# A Helical Binder on a Basic, Ala-Lined Surface: A Case Study in Recognition

The surface covered by this binder is mostly helical. Small and greasy side chains form its middle, and arginines and lysines are scattered through and around it. Any partner must therefore satisfy two demands: fill a nonpolar strip and answer a good deal of positive charge. The target is the antitoxin Xre/MbcA/ParS toxin-binding domain-containing protein from Oligoflexus, possibly only one domain of it. The binder is a 75-residue minibinder. Both the structures and the effects on binding described here are model predictions, not laboratory findings.

Target sequence: MSVKSKQAMSDAERAEKQNRAVCRAIFVTRQDLGLKTVDLAKILDVNVRTINRWENEELIPGLDEKRHLREAASHLIAIFRSLAAMFSSAQDREAWIKTAHPELVDAPLEIMKGSMEGLIQVRRYLDYVRGRGA

Starting binder sequence: DDLFRRLSRSERNEVEFIIKIFRSRFYKDPDDAEIFFETLIDFFFDDDGGSGDSRLIRRYLDSFVRDFVREYFDR

Backbone model:
Amino acid sequence: MSVKSKQAMSDAERAEKQNRAVCRAIFVTRQDLGLKTVDLAKILDVNVRTINRWENEELIPGLDEKRHLREAASHLIAIFRSLAAMFSSAQDREAWIKTAHPELVDAPLEIMKGSMEGLIQVRRYLDYVRGRGA
Amino acid sequence: DDLFRRLSRSERNEVEFIIKIFRSRFYKDPDDAEIFFETLIDFFFDDDGGSGDSRLIRRYLDSFVRDFVREYFDR
């Protein structure tokens, strides 16, 4: 077998692989939490057609250069990480995000869909609750 | 090995989910797998870097990925 050149990966090639990984994480998160395509579109502040294209292509193009979108994705993933740590069943995680909670006033999903500030609010609340569970 | 046994239930839940995402696709070469894993770790653990809370998880996942890449691409 000839030695295939193990060339240094270009910055663009590395970024594409990273953007594919984040894309995969986002759609696994969507499936686990029972989010509709429209919910994800509102959380990430893009239209439904864009979400469908990302799912089909398994890539969020240019994510490494889109600060707002990368921040929203990061908060969504962090929220899911906290729910995975707190609840072993997908049903419990879905119920938590879709049920109103006294300290948040509204259902976390509705807060997350409303604004980047709301998305951060839910993430910070979960960070707080996990700290109390330590 | 013993690292998984030392994880709390919540830590096991996180590990199992991350492994589920990692196993959900086909990898063309070791760099593809390693970059995918590094990206997942950065997105899942960036706020706890350096703390003891995620240290066992990271050690377990590093060992898992190393073994996975070795077995997956062994020829």

In the starting model, the binder's first helix runs past target residues Val28, Phe80 and Ala85, and its second helix lies over Ala21, Val22 and Ile77. The loop between them approaches Lys17, and the loop after the second helix approaches Arg81 and Arg123. This design was the first reference.

## The Arg81 Edge and the First Loop

The first variant carried three mutations: alanine in place of Glu14, leucine in place of Asp32 and leucine in place of Phe44. In the reference, binder Glu14 paired with target Arg81 and Arg130 and lay against Ala85. Binder Asp32 formed a salt bridge with target Lys17. Binder Phe44 covered target Ile77 and Arg81, while its backbone hydrogen-bonded to Arg81. Predicted affinity fell sharply, and the reference stood. The model gave no trustworthy placement for the variant, so its new contacts cannot be read. Loss of two acidic side chains facing basic residues may have contributed, but the three mutations cannot be separated.

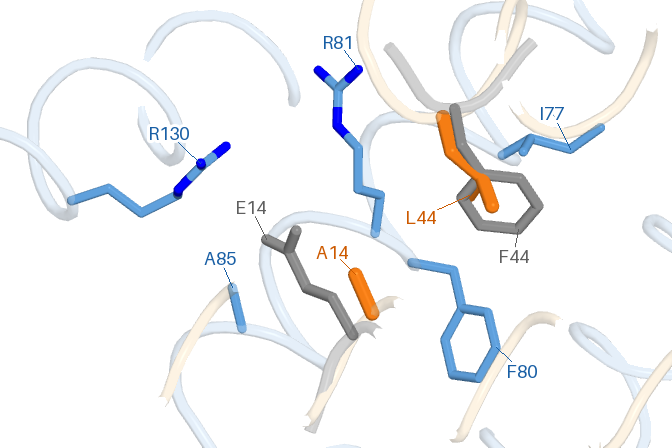
Close-up of leucine in place of Phe44 and alanine in place of Glu14, old side chains gray and new ones orange, with target residues Ile77, Phe80, Arg81, Ala85 and Arg130 in blue. The close-ups each come from a single predicted structure, whose polar contacts are dashed; only those that persist from model to model count as bonds in the text.

The next variant made one change in the first loop, glutamate in place of Asp31. The aspartate had only grazed target Lys6 and Met9. The variant came out ahead in the prediction and became the reference. Glu31 now rested against target Met9. The longer side chain probably reaches that residue better while keeping the same negative charge.

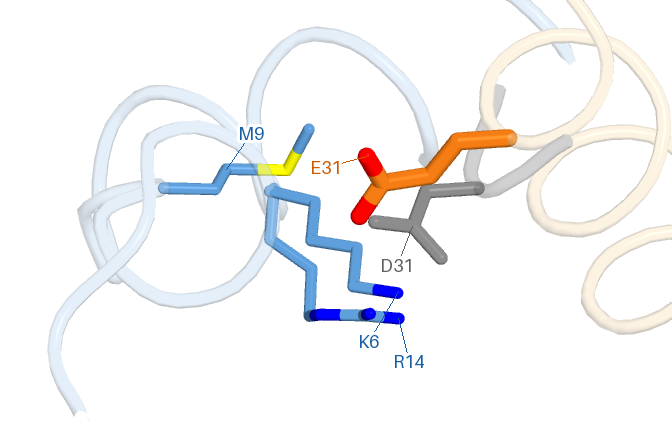
Close-up of glutamate in place of Asp31, with target residues Lys6, Met9 and Arg14.

A triple variant followed: tyrosine in place of Ile21, arginine in place of Glu31 and methionine in place of Thr39. Binder Ile21 had sat against target Ala25 and Val28, Glu31 against Met9, and Thr39 against Gln18 and Ala21. The combination was computed to be strongly unfavorable, leaving the reference as it was. Again no dependable pose emerged. A bulky tyrosine may fit poorly beside Ala25, though any of the three changes could be responsible.

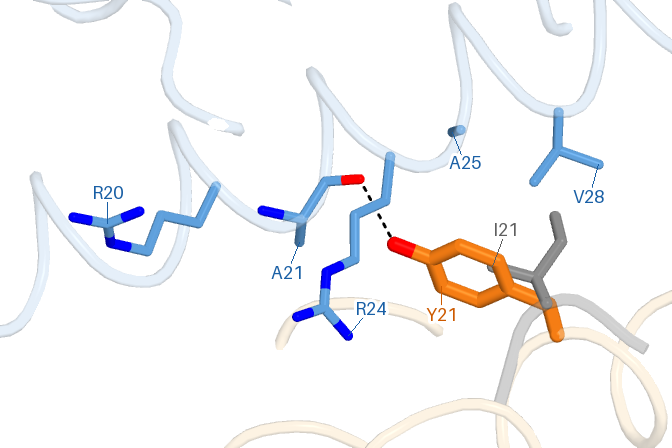
Close-up of tyrosine in place of Ile21, with target residues Arg20, Ala21, Arg24, Ala25 and Val28.

## The Phe80 Contact and the Arg24 Region

Two neighboring mutations on the first helix came next: arginine in place of Glu16 and valine in place of Phe17. Glu16 had no steady contact with the target, whereas Phe17 packed against target Phe80 and Ala84. Predicted binding was improved, and both mutations were carried forward. Val17 kept the same two neighbors, Arg16 still touched nothing steadily, and binder Glu38 gained a salt bridge with target Arg14. A smaller nonpolar side chain evidently can serve at position 17 in the model, but the gain belongs to the pair.

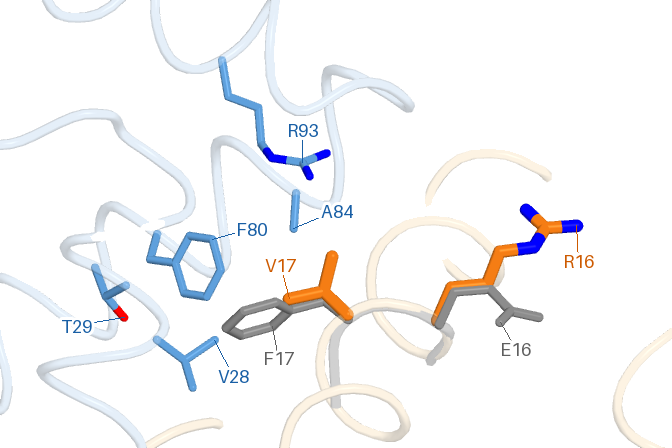
Close-up of valine in place of Phe17 and arginine in place of Glu16, with target residues Val28, Thr29, Phe80, Ala84 and Arg93.

Methionine in place of Arg25 was then tried alone. The binder's arginine had packed against target Arg24, an encounter between like charges. The predicted affinity was essentially unchanged, so the reference was kept. Met25 touched target Ala21 as well as Arg24, and binder Lys28 gained a salt bridge with target Glu58, though it also sat near Arg24. Against that, binder Phe36 lost Ala21 and Arg24, and the Glu38 pairing with Arg14 disappeared. These gains and losses may roughly cancel.

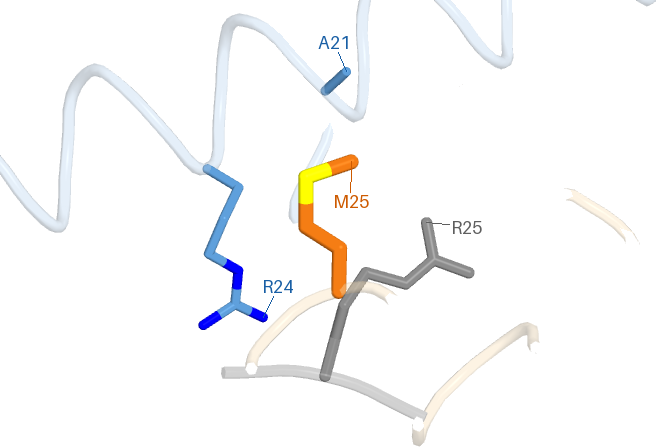
Close-up of methionine in place of Arg25, with target residues Ala21 and Arg24.

## The Second Helix and Its Far End

On the second helix, leucine was placed in place of Ile35, which had packed against target Arg14 and Lys17. This variant scored level with the reference, which did not change. Leu35 kept both neighbors and added Met9 and Gln18, yet the wider contact brought no predicted benefit. The two side chains are similar in size and polarity, which may be why the model treats them alike.

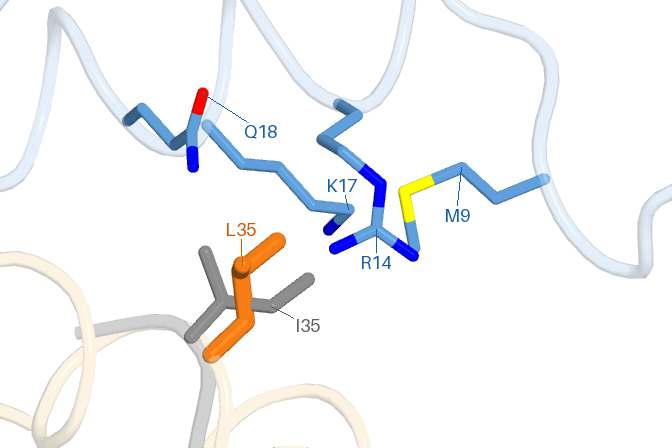
Close-up of leucine in place of Ile35, with target residues Met9, Arg14, Lys17 and Gln18.

Another variant combined tyrosine in place of Arg25, lysine in place of Leu40 and leucine in place of Phe45. Arg25 lay against target Arg24, Leu40 brushed target Ala21 and Ala25, and Phe45 covered target Arg81. It scored far below the reference, which remained in place. With no reliable pose, the contacts offer no explanation. Lysine's charge is a plausible liability near two alanines, but the variant does not isolate it.

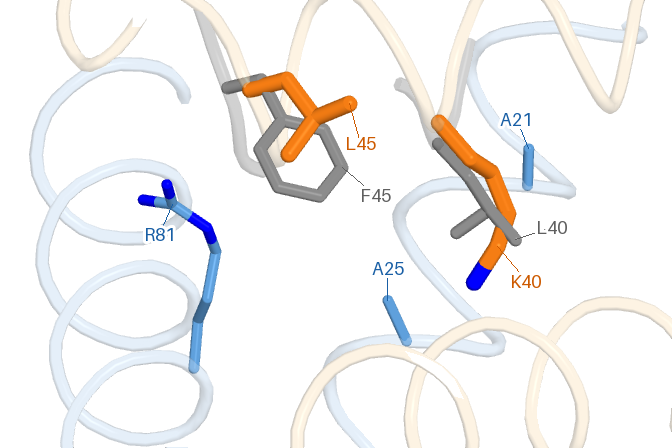
Close-up of lysine in place of Leu40 and leucine in place of Phe45, with target residues Ala21, Ala25 and Arg81.

## Charge and Polarity Along the First Helix

Lysine in place of Val17 was paired with glutamine in place of Asp48. Val17 had packed against target Phe80 and Ala84; Asp48, in the later loop, lightly touched target Arg81, Arg123 and Asp127. Predicted affinity dropped by a wide margin, and the reference held. Lys17 did form a salt bridge with target Asp32 and still touched Phe80, but it lost Ala84 and came close to the like-charged Arg93. Gln48 had no steady contact. The lysine's mixed electrostatic surroundings may have hurt, though the loss of Asp48 is not excluded.

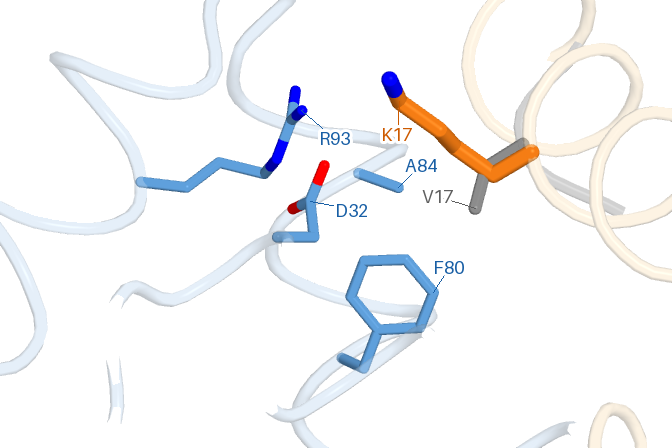
Close-up of lysine in place of Val17, with target residues Asp32, Phe80, Ala84 and Arg93.

Three mutations were then combined: arginine in place of Ser10, serine in place of Val17 and serine in place of Glu31. Ser10 packed against target Ala85, Val17 against Phe80 and Ala84, and Glu31 only skimmed Arg14. The variant came out behind in the prediction, so none was kept. Arg10 still met Ala85, Ser17 retained only Phe80, and Ser31 scarcely reached Met9. Binder Lys20 gained a salt bridge with target Asp32, while Ser24 lost its side-chain hydrogen bond to Arg24 and Glu38 its pairing with Arg14. Serine's smaller, polar side chain may fill the space at position 17 less well.

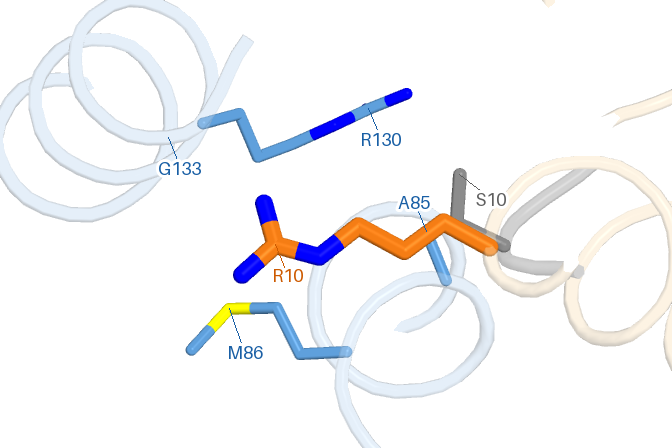
Close-up of arginine in place of Ser10, with target residues Ala85, Met86, Arg130 and Gly133.

The following variant put arginine in place of Ser24 and methionine in place of Arg25. Ser24 had hydrogen-bonded to target Arg24 through both backbone and side chain; Arg25 had packed against the same target residue. Predicted binding was reduced, and the reference stayed. Arg24 of the binder hydrogen-bonded to target Gln31 instead, while Met25 again reached Ala21 and Arg24. Since the methionine alone had been neutral, the arginine is the likelier cause, perhaps by adding positive charge near target Arg24.

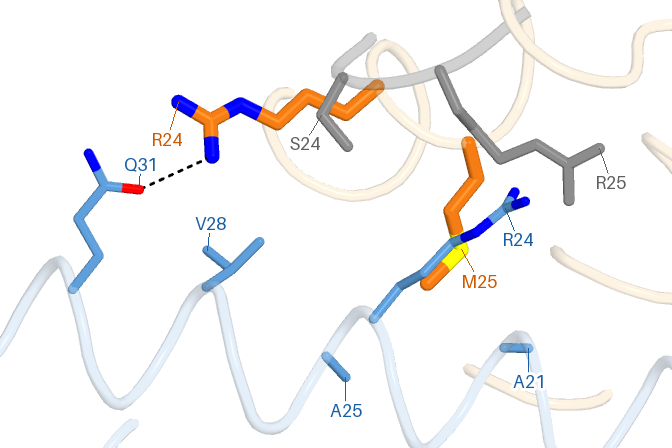
Close-up of methionine in place of Arg25 and arginine in place of Ser24, with target residues Ala21, Arg24, Ala25, Val28 and Gln31.

## The Val22–Ile77 Strip

Methionine in place of Arg25 returned alongside leucine in place of Phe43 and tyrosine in place of Asp62. Phe43 had packed against target Val22, Ser74 and Ile77, Arg25 against Arg24, and Asp62, on the third helix, had no steady target contact. This combination scored above the reference and replaced it. Leu43 held on to Val22 and Ile77 but let go of Ser74; Tyr62 made no steady contact. Around Met25, the changes resembled those seen when it was tested alone. The improvement therefore probably depends on Leu43, Tyr62 or their combination with Met25, but the contacts do not say which.

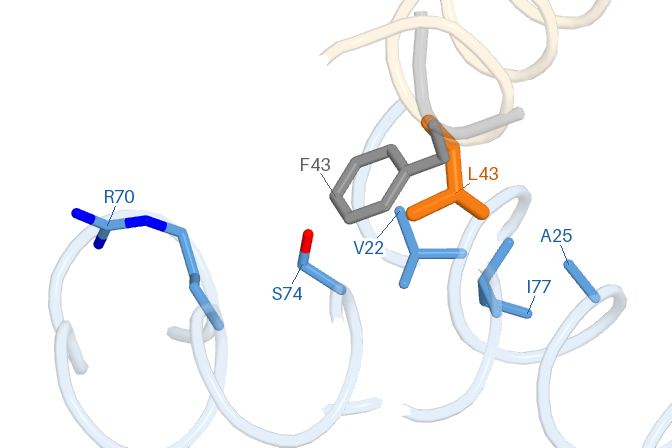
Close-up of leucine in place of Phe43, with target residues Val22, Ala25, Arg70, Ser74 and Ile77.

Serine in place of Glu14, threonine in place of Phe44 and glutamate in place of Phe73 formed the next variant. Glu14 still paired with target Arg81 and Arg130 and touched Ala85. Phe44 covered Ile77, Phe80 and Arg81, with its backbone bonded to Arg81, and Phe73 on the third helix packed against Met1. The set was computed to be highly unfavorable and was dropped. Ser14 only grazed Arg81 and Ala84, Thr44 kept its backbone bond and Arg81 but lost Ile77 and Phe80, and Glu73 had no steady contact. Lost charge pairing and nonpolar cover probably both matter, in unknown proportion.

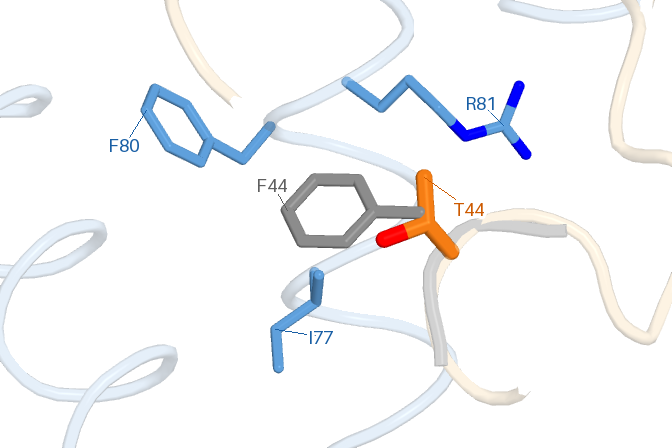
Close-up of threonine in place of Phe44, with target residues Ile77, Phe80 and Arg81.

## Arg24 and Arg81 Revisited

Next came glutamine in place of Ser24 with glutamate in place of Phe36. Ser24 supplied the two hydrogen bonds to target Arg24, and Phe36 packed against target Lys17. The variant scored below the reference, which was retained. Glu36 formed a salt bridge with target Arg24, and binder Asp29 did likewise, but Gln24 merely skimmed Val28. New charge pairs evidently did not compensate in the model; the contacts do not show which mutation cost more.

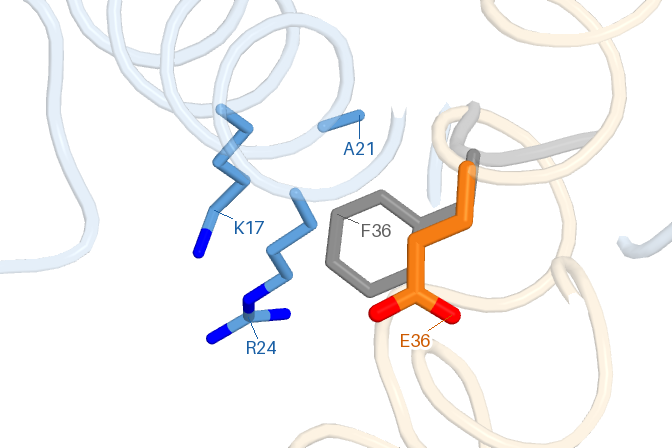
Close-up of glutamate in place of Phe36, with target residues Lys17, Ala21 and Arg24.

Aspartate in place of Leu40 and tryptophan in place of Phe45 were tested together. Leu40 lay loosely near target Ala21 and Ala25, and Phe45 packed against Arg81. Predicted affinity fell heavily, with no change of reference. The binder shifted on the surface: Asp40 had no steady contact and Trp45 hardly reached Arg81. A charged aspartate may suit the alanine-lined area poorly, but the larger tryptophan could equally have disturbed the fit.

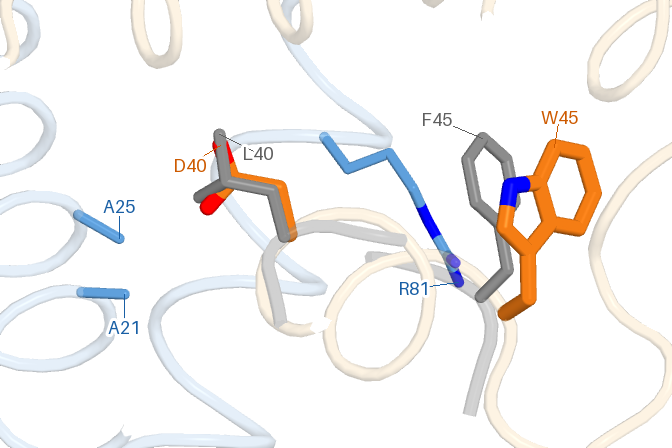
Close-up of aspartate in place of Leu40 and tryptophan in place of Phe45, with target residues Ala21, Ala25 and Arg81.

A further variant had serine in place of Arg9, which made no steady target contact, and leucine in place of Glu14, which held target Arg81 and Arg130 and touched Ala85. It was predicted to bind less well, and the reference survived. Leu14 packed against Arg81 only. Binder Asn13 gained a side-chain hydrogen bond to the backbone of Ala85, while Phe45 lost Arg81. Removing the glutamate's charge is a likely cost, though two mutations were present.

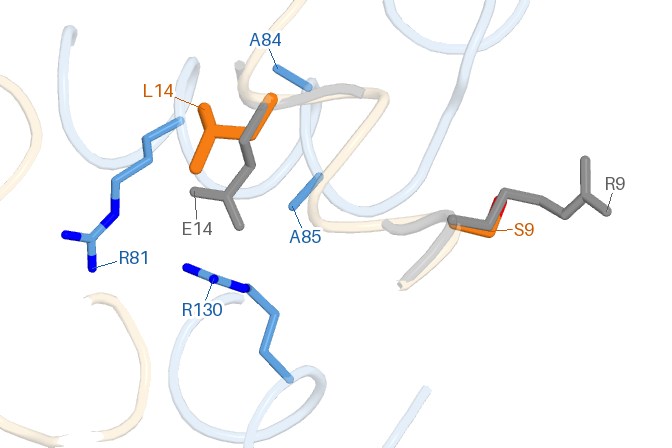
Close-up of leucine in place of Glu14 and serine in place of Arg9, with target residues Arg81, Ala84, Ala85 and Arg130.

Leucine in place of Glu14 was also examined alone, against the same salt bridges to target Arg81 and Arg130 and the same contact with Ala85. Here too the prediction was worse, and the mutation was not adopted. Leu14 packed against Arg81 and Ala84, but a nonpolar side chain cannot replace the lost charge pairing, the likely reason for the decline.

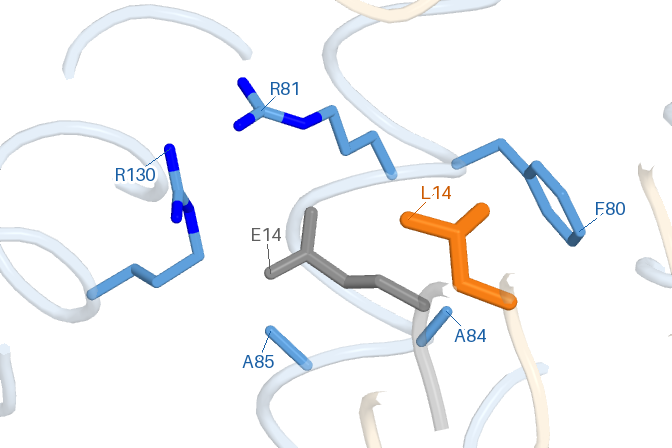
Close-up of leucine in place of Glu14, with target residues Phe80, Arg81, Ala84, Ala85 and Arg130.

## The Assembled Interface

The best design overall was the reference that entered these last comparisons. It carries Glu31, Arg16, Val17, Met25, Leu43 and Tyr62, and its predicted affinity is far above that of the starting design.

Final binder sequence: DDLFRRLSRSERNEVRVIIKIFRSMFYKDPEDAEIFFETLIDLFFDDDGGSGDSRLIRRYLYSFVRDFVREYFDR

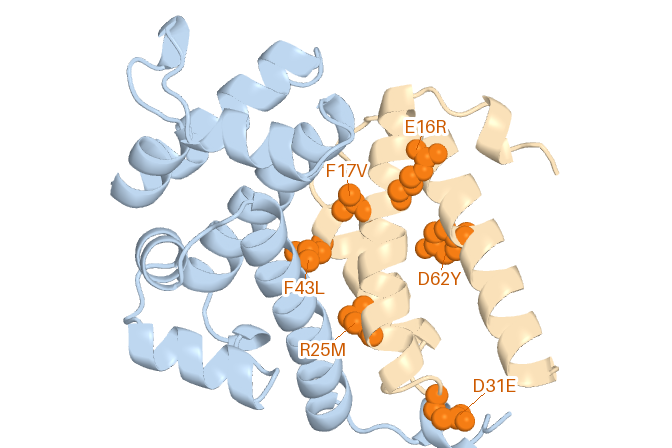
The whole final complex, with the target pale blue, the binder pale orange and the side chains that differ from the start shown as orange spheres.

## What This Target Wants from a Binder

The predictions favor a binder that joins a nonpolar core to well-placed acidic groups. Position 14 gives the clearest lesson: glutamate facing target Arg81 and Arg130 is preferred, since leucine alone was worse, and alanine and serine appeared only in losing combinations. At position 31, glutamate beat aspartate directly; arginine and serine fared poorly, but always in company.

Along the nonpolar strip, valine at 17 and leucine at 43 belong to improved combinations, and lysine or serine at 17 to weaker ones. Isoleucine and leucine are interchangeable at 35. The aromatic residues at 36, 44 and 45 and the leucine at 40 are best kept, because every variant that replaced them lost ground, though never with one mutation alone. Serine at 24 appears valuable for its hydrogen bonds to target Arg24, while methionine at 25 is tolerated rather than clearly beneficial.

What to avoid, as far as the model can tell, is extra positive charge near the target's arginines, polar or charged replacements in the nonpolar strip, and the loss of acidic partners for its basic residues. A new salt bridge is no guarantee of gain: those formed by Lys17 and Glu36 came in variants that were predicted to bind less well.